Scientist: The target is phosphoglycerate mutase from Lachnospiraceae: MKIFIMRHGETDFNQAHRLQGQKDIPLNENGRDQARLAAEEFRQRGILFNRVISSPLFRARETAKIVSRQEDMEIFNSLMEIDFGRYEGIKYEDIDENMRNFFHDPQKFIPMRKMESYTHLFERISHFLDWLKQLEGEGNLLILSHGAAIHAMMNQIYQLKLYDFWKQPIGNCGYFVVEIQDGQFRVVEENFRDGKNNYLKK

The starting nanobody, numbered sequentially along its chain, is: EVQLVESGGGLVQTGGSLRLSCTASGSISDFLVMGWYRQVPGTQYELVAGILDDDETTYEDSVKGRFTISRDNAKNTLYLQMNSLKPEDTGMYYCAGLRRGAKRFSWGQGTQVTVSS

Backbone model:
Amino acid sequence: MKIFIMRHGETDFNQAHRLQGQKDIPLNENGRDQARLAAEEFRQRGILFNRVISSPLFRARETAKIVSRQEDMEIFNSLMEIDFGRYEGIKYEDIDENMRNFFHDPQKFIPMRKMESYTHLFERISHFLDWLKQLEGEGNLLILSHGAAIHAMMNQIYQLKLYDFWKQPIGNCGYFVVEIQDGQFRVVEENFRDGKNNYLKK
Amino acid sequence: EVQLVESGGGLVQTGGSLRLSCTASGSISDFLVMGWYRQVPGTQYELVAGILDDDETTYEDSVKGRFTISRDNAKNTLYLQMNSLKPEDTGMYYCAGLRRGAKRFSWGQGTQVTVSS
């Protein structure tokens, strides 16, 4: 079983460089085009998805629908983006030093303004990944989630330190592919859609 | 600008305790968050413990169960109680905080903690 872990397509908040957490922002038209291109790339490779899992947020669900060409999907609240709390919607250029630390120096970050902590994000993502490891079957599984949530998955799957949480950026409709071998994740493909730094290419 | 002044550092043996204090020139109730940071020379600063304006706390994993952050708004003072000290806790400890409406942390000058074997 190959598991495709993908970030949703572009939204207007992404284009405007605004912090986007659990506010239910839809894809913009470029985001839909990104998803259509990903769907065509998978079709050309003969990749069909037996199972689709998504965050409940509309931008993830719409991306999942377009990429998989399916309406039927399973929803997991644990796949939602980090809750930015009262930081939600603030432009990146206007963030305070604490929020700058969140992106650039994670070990210095203090969760405030009702924002979700790294610890809580890691906990809910860890529970999801533990569930995912227990799945049996063949074929291709598509998982749609968000930037920080996928980085939390990468942190565990690639065994990264907190300092390296943001080291490999993931673009809209960027993804990576894992298999489960002996109860462990093994990365078999990377297409981060912004990255020149691929962990597989060393 | 609010001034932060640390005190209570010093030399202590492994297994010992210290209590750090950070006194503010203004009201600490104006801070959204305050924290203690530490630095070993030649390394980056790291968060040790943080406390929010609603008293919710955050701790680095290596100090959980050993260190306790607290504050006394009436005395405009932030505390760090450090118990079961280890040589790896040695470093310069800084008090810092982010005031409402500020973009940057206010920082103290630091107090040295040295834990001997």

Colleague: Every structure and binding effect here, however plausible, is computed rather than measured.

Scientist: What happens with asparagine in place of the binder's Gly35 and alanine in place of Leu98? Gly35, in CDR1, has no steady contact, while Leu98, in CDR3, rests against the target's Asp96.

Colleague: That ranks lower than the starting design. The variant has no reliable pose, so its contacts are unknown. Alanine may be too short to reach Asp96, but either change could be responsible.

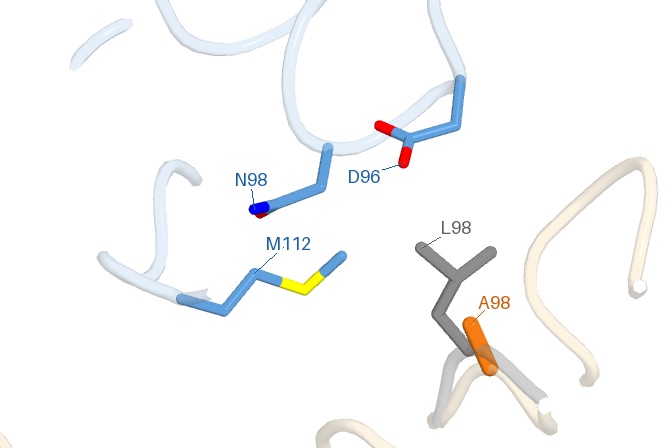
Alanine in place of Leu98, overlaid on the earlier pose near the target's Asp96, Asn98 and Met112, with the old side chain gray, the new one orange and target residues blue. The close-ups each come from a single predicted structure, whose polar contacts are dashed; a bond that most other predictions lack is treated as absent in the text.

Scientist: And glutamate in place of Gly35, with tryptophan in place of Phe105? In CDR3, Phe105 lies against the target's Glu97 and Asn98, and its backbone hydrogen-bonds to Glu97.

Colleague: Predicted affinity is lower, and the placement is uncertain. The larger ring may not fit, or position 35 may lack room for a charged side chain.

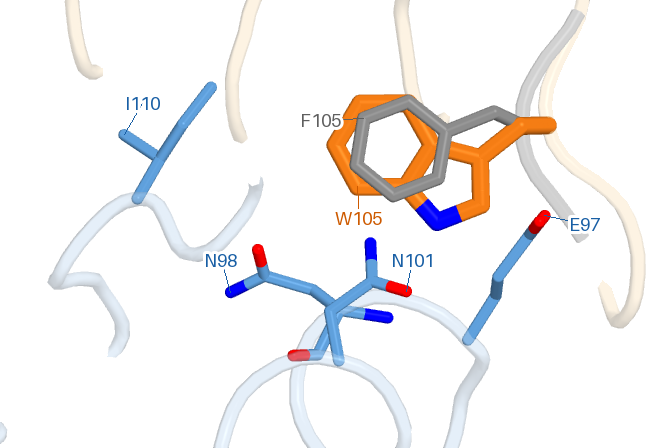
Tryptophan in place of Phe105, overlaid on the earlier pose beside the target's Glu97, Asn98, Asn101 and Ile110.

Scientist: Take aspartate in place of Met34, methionine in place of Leu52 and arginine in place of Phe105. Met34 only grazes the target's Ile110, while Leu52, in CDR2, leans on its Met112.

Colleague: The predicted effect is negative, with no dependable binding geometry. Position 34 usually points into a nanobody's core, where a charge could disturb the fold, though the three changes cannot be separated.

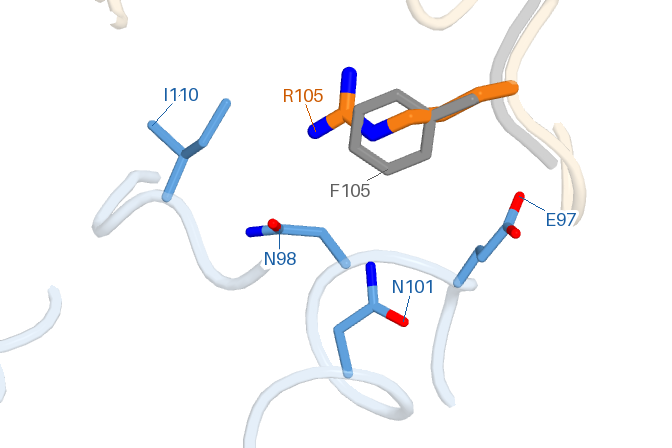
Arginine in place of Phe105, superimposed on the earlier pose near the target's Glu97, Asn98 and Ile110.

Scientist: What about tryptophan in place of Gly35 and arginine in place of Lys103? That CDR3 lysine hydrogen-bonds to the backbone of the target's Asp94 and pairs backbone to backbone with Glu97.

Colleague: This variant is predicted to bind more weakly, and its position is unresolved. Arginine keeps the charge, so its shape or the tryptophan's bulk may be the obstacle.

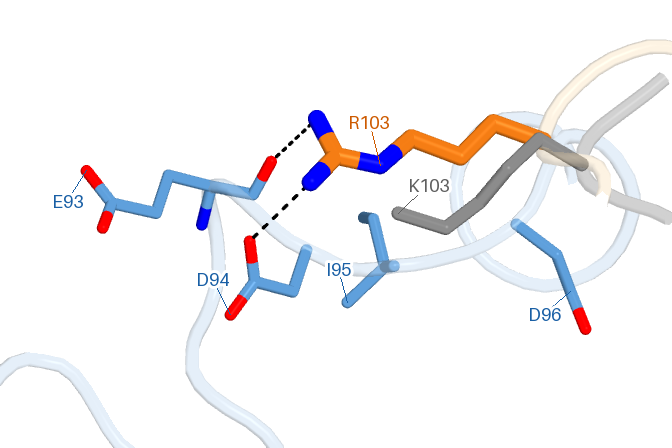
Arginine in place of Lys103, with the target's Glu93, Asp94, Ile95 and Asp96.

Scientist: Suppose we have alanine in place of Leu98 and proline in place of Phe105, the residues touching the target's Asp96 and Glu97 respectively.

Colleague: The modelled interface deteriorates, and no convincing pose emerges. Both side chains shrink, and proline also lacks an amide hydrogen and restricts the backbone, which could upset the bond to Glu97.

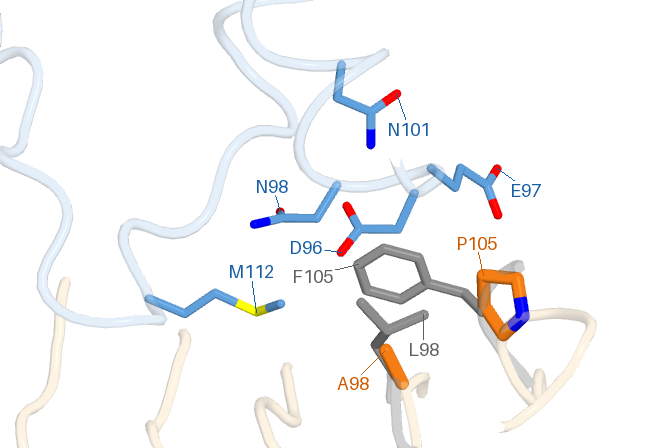
Proline in place of Phe105 and alanine in place of Leu98, overlaid on the earlier pose by the target's Asp96, Glu97 and Asn98.

Scientist: How does leucine in place of Met34 fare, with glycine in place of Leu98? The old residues brush the target's Ile110 and rest on its Asp96, respectively.

Colleague: It ranks lower, without a trustworthy placement. Leucine is a mild substitute for methionine, so I suspect the glycine, which removes a contacting side chain and may loosen CDR3.

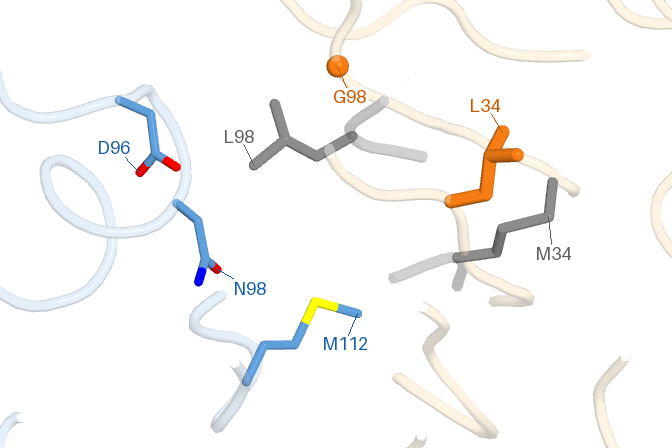
Glycine in place of Leu98 and leucine in place of Met34, with the target's Asp96, Asn98 and Met112.

Scientist: Consider threonine in place of Gly50, a CDR2 residue just touching the target's Ile110, plus tryptophan in place of Phe105, which sits on Glu97 and Asn98.

Colleague: Binding is predicted to be weaker, and the pose is in doubt. Tryptophan has now lost ground with two different partners, suggesting a poor fit, though threonine might also crowd Ile110.

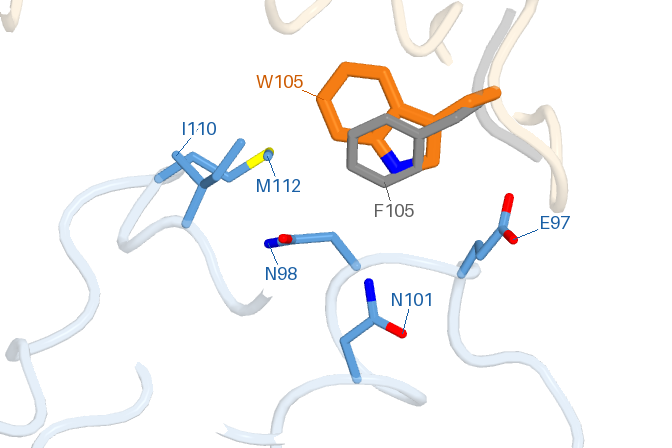
Tryptophan in place of Phe105, among the target's Glu97, Asn98, Asn101, Ile110 and Met112.

Scientist: What of serine in place of Val33, phenylalanine in place of Leu52 and tyrosine in place of Arg104? Val33, in CDR1, touches the target's Ile110 and Met112, Leu52 shares Met112, and Arg104, in CDR3, skims Glu97.

Colleague: Predicted affinity falls, and the new contacts cannot be assigned. Serine plausibly covers that hydrophobic pair less well than valine, but either aromatic ring could contribute.

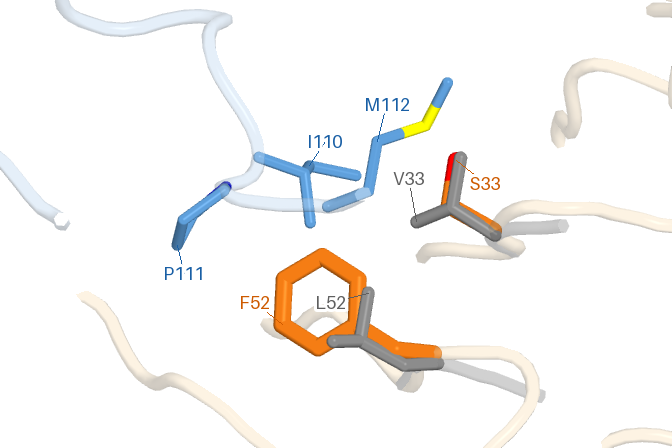
Phenylalanine in place of Leu52 and serine in place of Val33, overlaid on the earlier pose by the target's Ile110, Pro111 and Met112.

Scientist: And tyrosine in place of Arg104 with serine in place of Phe105? Both old residues meet the target's Glu97, the arginine only faintly.

Colleague: The pair ranks lower and finds no settled pose. Serine gives up the ring's broad surface, and tyrosine removes a positive charge near an acidic stretch. Either might matter.

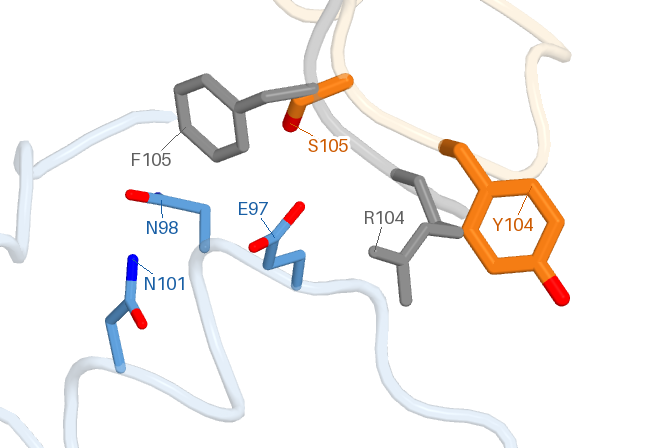
Serine in place of Phe105 and tyrosine in place of Arg104, superimposed on the earlier pose near the target's Glu97, Asn98 and Asn101.

Scientist: Next is tyrosine in place of Leu52, which contacts the target's Met112, and arginine in place of Lys103, which bonds to Asp94 and Glu97.

Colleague: The predicted effect is negative, with the geometry unclear. Methionine, phenylalanine and tyrosine at 52 all appear in lower-ranked variants, so longer or bulkier groups may fit poorly there. Arginine at 103 is also suspect again.

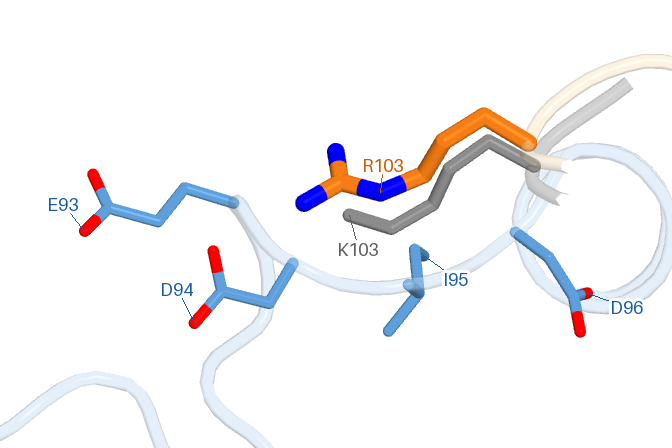
Arginine in place of Lys103, beside the target's stretch from Glu93 to Asp96.

Scientist: What if tyrosine in place of Arg104 comes with asparagine in place of Phe105, again altering the residues by the target's Glu97?

Colleague: The modelled interface deteriorates, leaving no credible pose. Asparagine can hydrogen-bond but probably cannot replace the ring's packing, although the tyrosine clouds that reading.

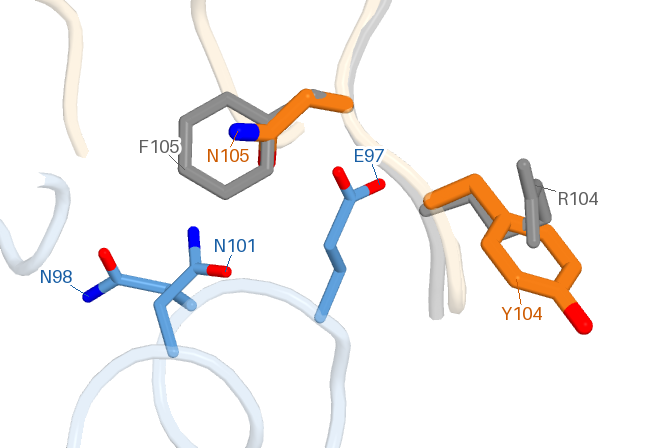
Asparagine in place of Phe105 and tyrosine in place of Arg104, with the target's Glu97, Asn98 and Asn101.

Scientist: Now take asparagine in place of Leu52, serine in place of Thr58 and glutamine in place of Leu98. The leucines touch the target's Met112 and Asp96 respectively, and Thr58, in CDR2, grazes Pro111.

Colleague: This ranks higher and becomes the running best, with all three changes carried forward. Asn52 still meets Met112 and adds a hydrogen bond to the backbone of Pro111. Gln98 keeps the packing on Asp96 while hydrogen-bonding to it and to the backbone of the target's Asn98. Ser58 just brushes Ile110 and Pro111. The amides probably help by offering leucine-like size with polar groups that can anchor it, but no change is isolated.

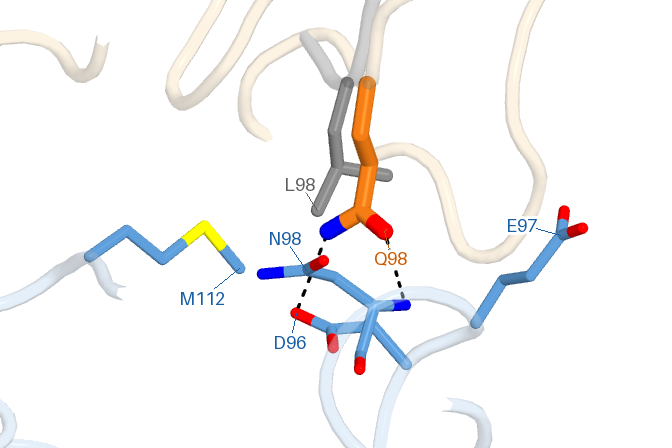
Glutamine in place of Leu98, with the target's Asp96, Glu97, Asn98 and Met112.

Scientist: From there, what about histidine in place of Asp54 and phenylalanine in place of Arg104? Asp54, in CDR2, forms a salt bridge with the target's Lys114, while Arg104 lightly touches Glu97.

Colleague: Predicted affinity is far lower than for the running best, and the placement is unreliable. Each change removes a charge near an opposite one on the target, which may explain the drop.

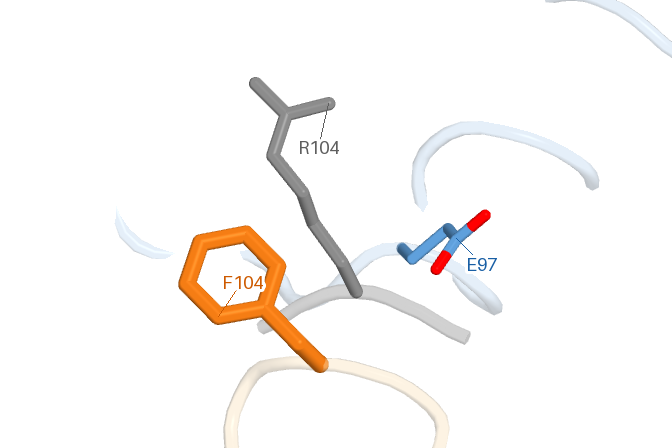
Phenylalanine in place of Arg104, beside the target's Glu97.

Scientist: And asparagine in place of Leu32, with glycine in place of Ser58? Leu32, in CDR1, lies on the target's Met112, and Ser58 skims Ile110 and Pro111.

Colleague: That is predicted to bind much more weakly, with no clear pose. Asparagine may lose hydrophobic contact without finding a bonding partner, and glycine may make CDR2 too flexible.

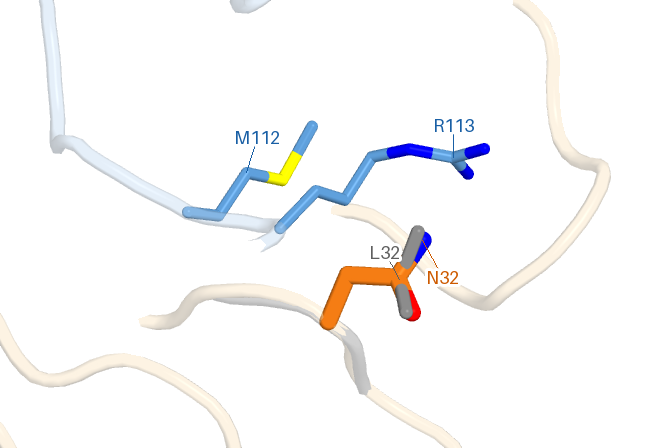
Asparagine in place of Leu32, overlaid on the earlier pose near the target's Met112 and Arg113.

Scientist: How about phenylalanine in place of Leu32 and glycine in place of Asp54, whose target partners are Met112 and Lys114 respectively?

Colleague: The step ranks lower, and its contacts are uncertain. Glycine cannot form the salt bridge, a possible cost shared with histidine, and the ring may fit less well than leucine.

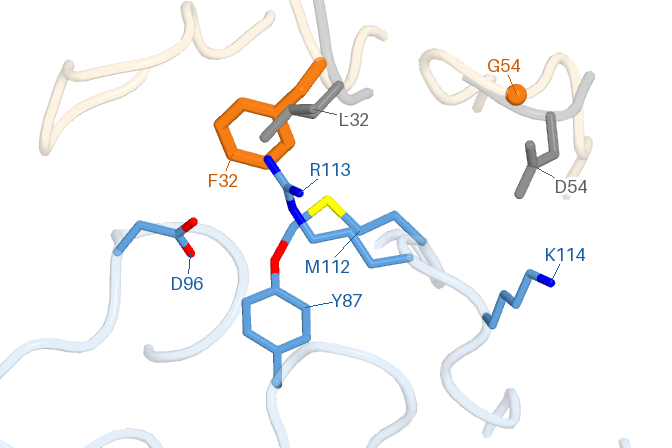
Phenylalanine in place of Leu32 and glycine in place of Asp54, with target residues including Met112, Arg113 and Lys114.

Scientist: Consider proline in place of Gln98 and glutamate in place of Ala102. Gln98 hydrogen-bonds to the target's Asp96 and Asn98, while Ala102, also in CDR3, hardly reaches Asp96.

Colleague: The modelled interface improves, and both changes enter the running best. Pro98 rests on Asp96 without those hydrogen bonds, and Glu102 remains marginal. Elsewhere, the binder's Val33, Asp54 and Ser58 gain packing on the target's Asn98, Arg113 and Pro111, respectively. Framework Leu47 loses its backbone bond to the target's Gln107, and Asn52 its bond to Pro111. The binder may settle differently, but the local contacts do not explain the gain.

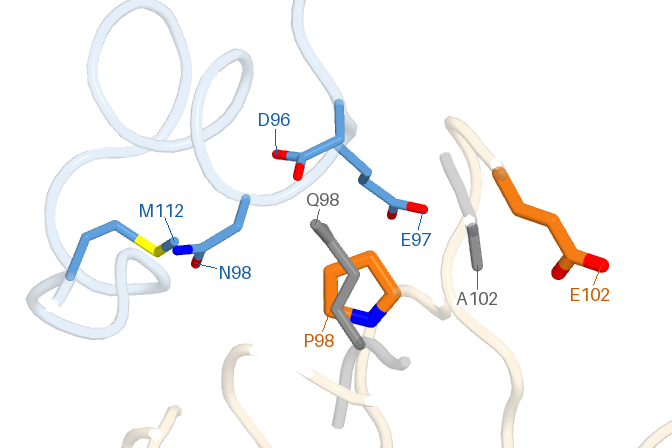
Proline in place of Gln98 and glutamate in place of Ala102, with the target's Asp96, Glu97, Asn98 and Met112.

Scientist: What about glutamine in place of Pro98, which rests on the target's Asp96, together with valine in place of Arg100, a CDR3 residue with no steady contact?

Colleague: It is predicted to bind more tightly, and both changes are kept. Gln98 packs against the target's Asp96 and Asn98 and hydrogen-bonds to the backbone of Glu97 and Asn98. Val100 has no steady contact either. The binder's Asn52 regains its bond to Pro111 and Asp53 meets the target's Arg113, while Leu32 leaves Met112.

With glutamine restored, only Val100 and Glu102 distinguish this from the earlier running best containing Gln98. Together they appear to help indirectly, perhaps by reshaping CDR3.

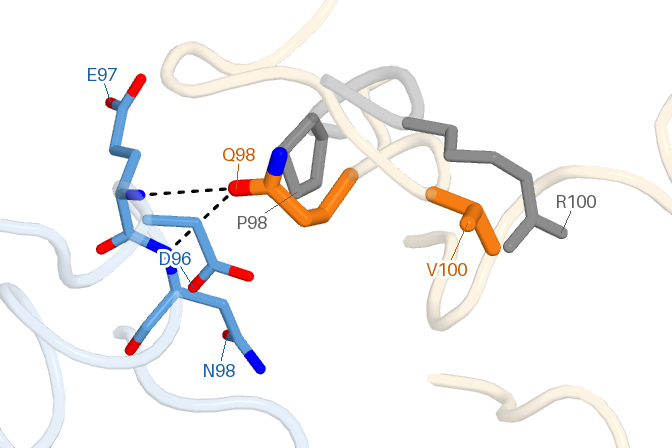
Glutamine in place of Pro98 and valine in place of Arg100, with the target's Asp96, Glu97 and Asn98.

Scientist: Which design is best overall?

Colleague: That one, carrying Asn52, Ser58, Gln98, Val100 and Glu102. It ranks far higher than the start and has a confidently predicted interface: EVQLVESGGGLVQTGGSLRLSCTASGSISDFLVMGWYRQVPGTQYELVAGINDDDETSYEDSVKGRFTISRDNAKNTLYLQMNSLKPEDTGMYYCAGQRVGEKRFSWGQGTQVTVSS

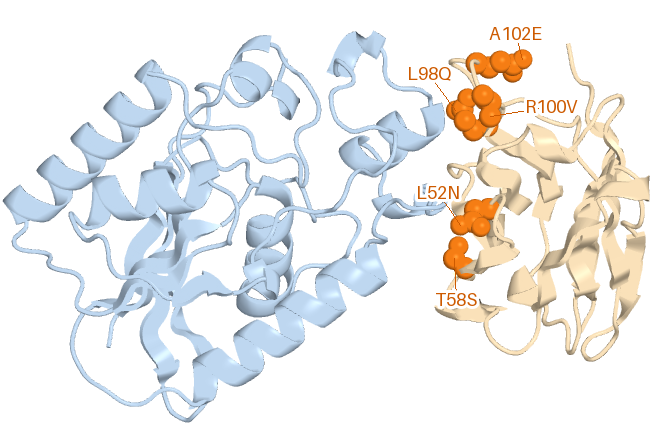
The final complex, with the target pale blue, the binder pale orange and side chains that differ from the start as orange spheres.

Scientist: So what does this target want from a binder?

Colleague: The predictions favor gripping two stretches. Along the target's Glu93 to Asn98, CDR3 supplies hydrogen bonds, largely to backbone, through an amide at 98, lysine at 103 and the backbone at 105, whose phenylalanine ring adds packing.

Along the target's Lys108 to Arg113, they favor hydrophobic cover of Ile110 from the binder's Val33 and Leu47, with framework Tyr37 bonding to the backbone of Lys108. A compact amide at 52 bonds to Pro111 while touching Met112, and the binder's aspartates at 53 and 54 lie against Arg113.

They disfavor side chains at the binder's 35 and 50, bulk at 52, alanine or glycine at 98, and the replacements tried at 32 to 34, 54 and 103 to 105. Every step combines changes, so these are tendencies rather than verdicts on single residues.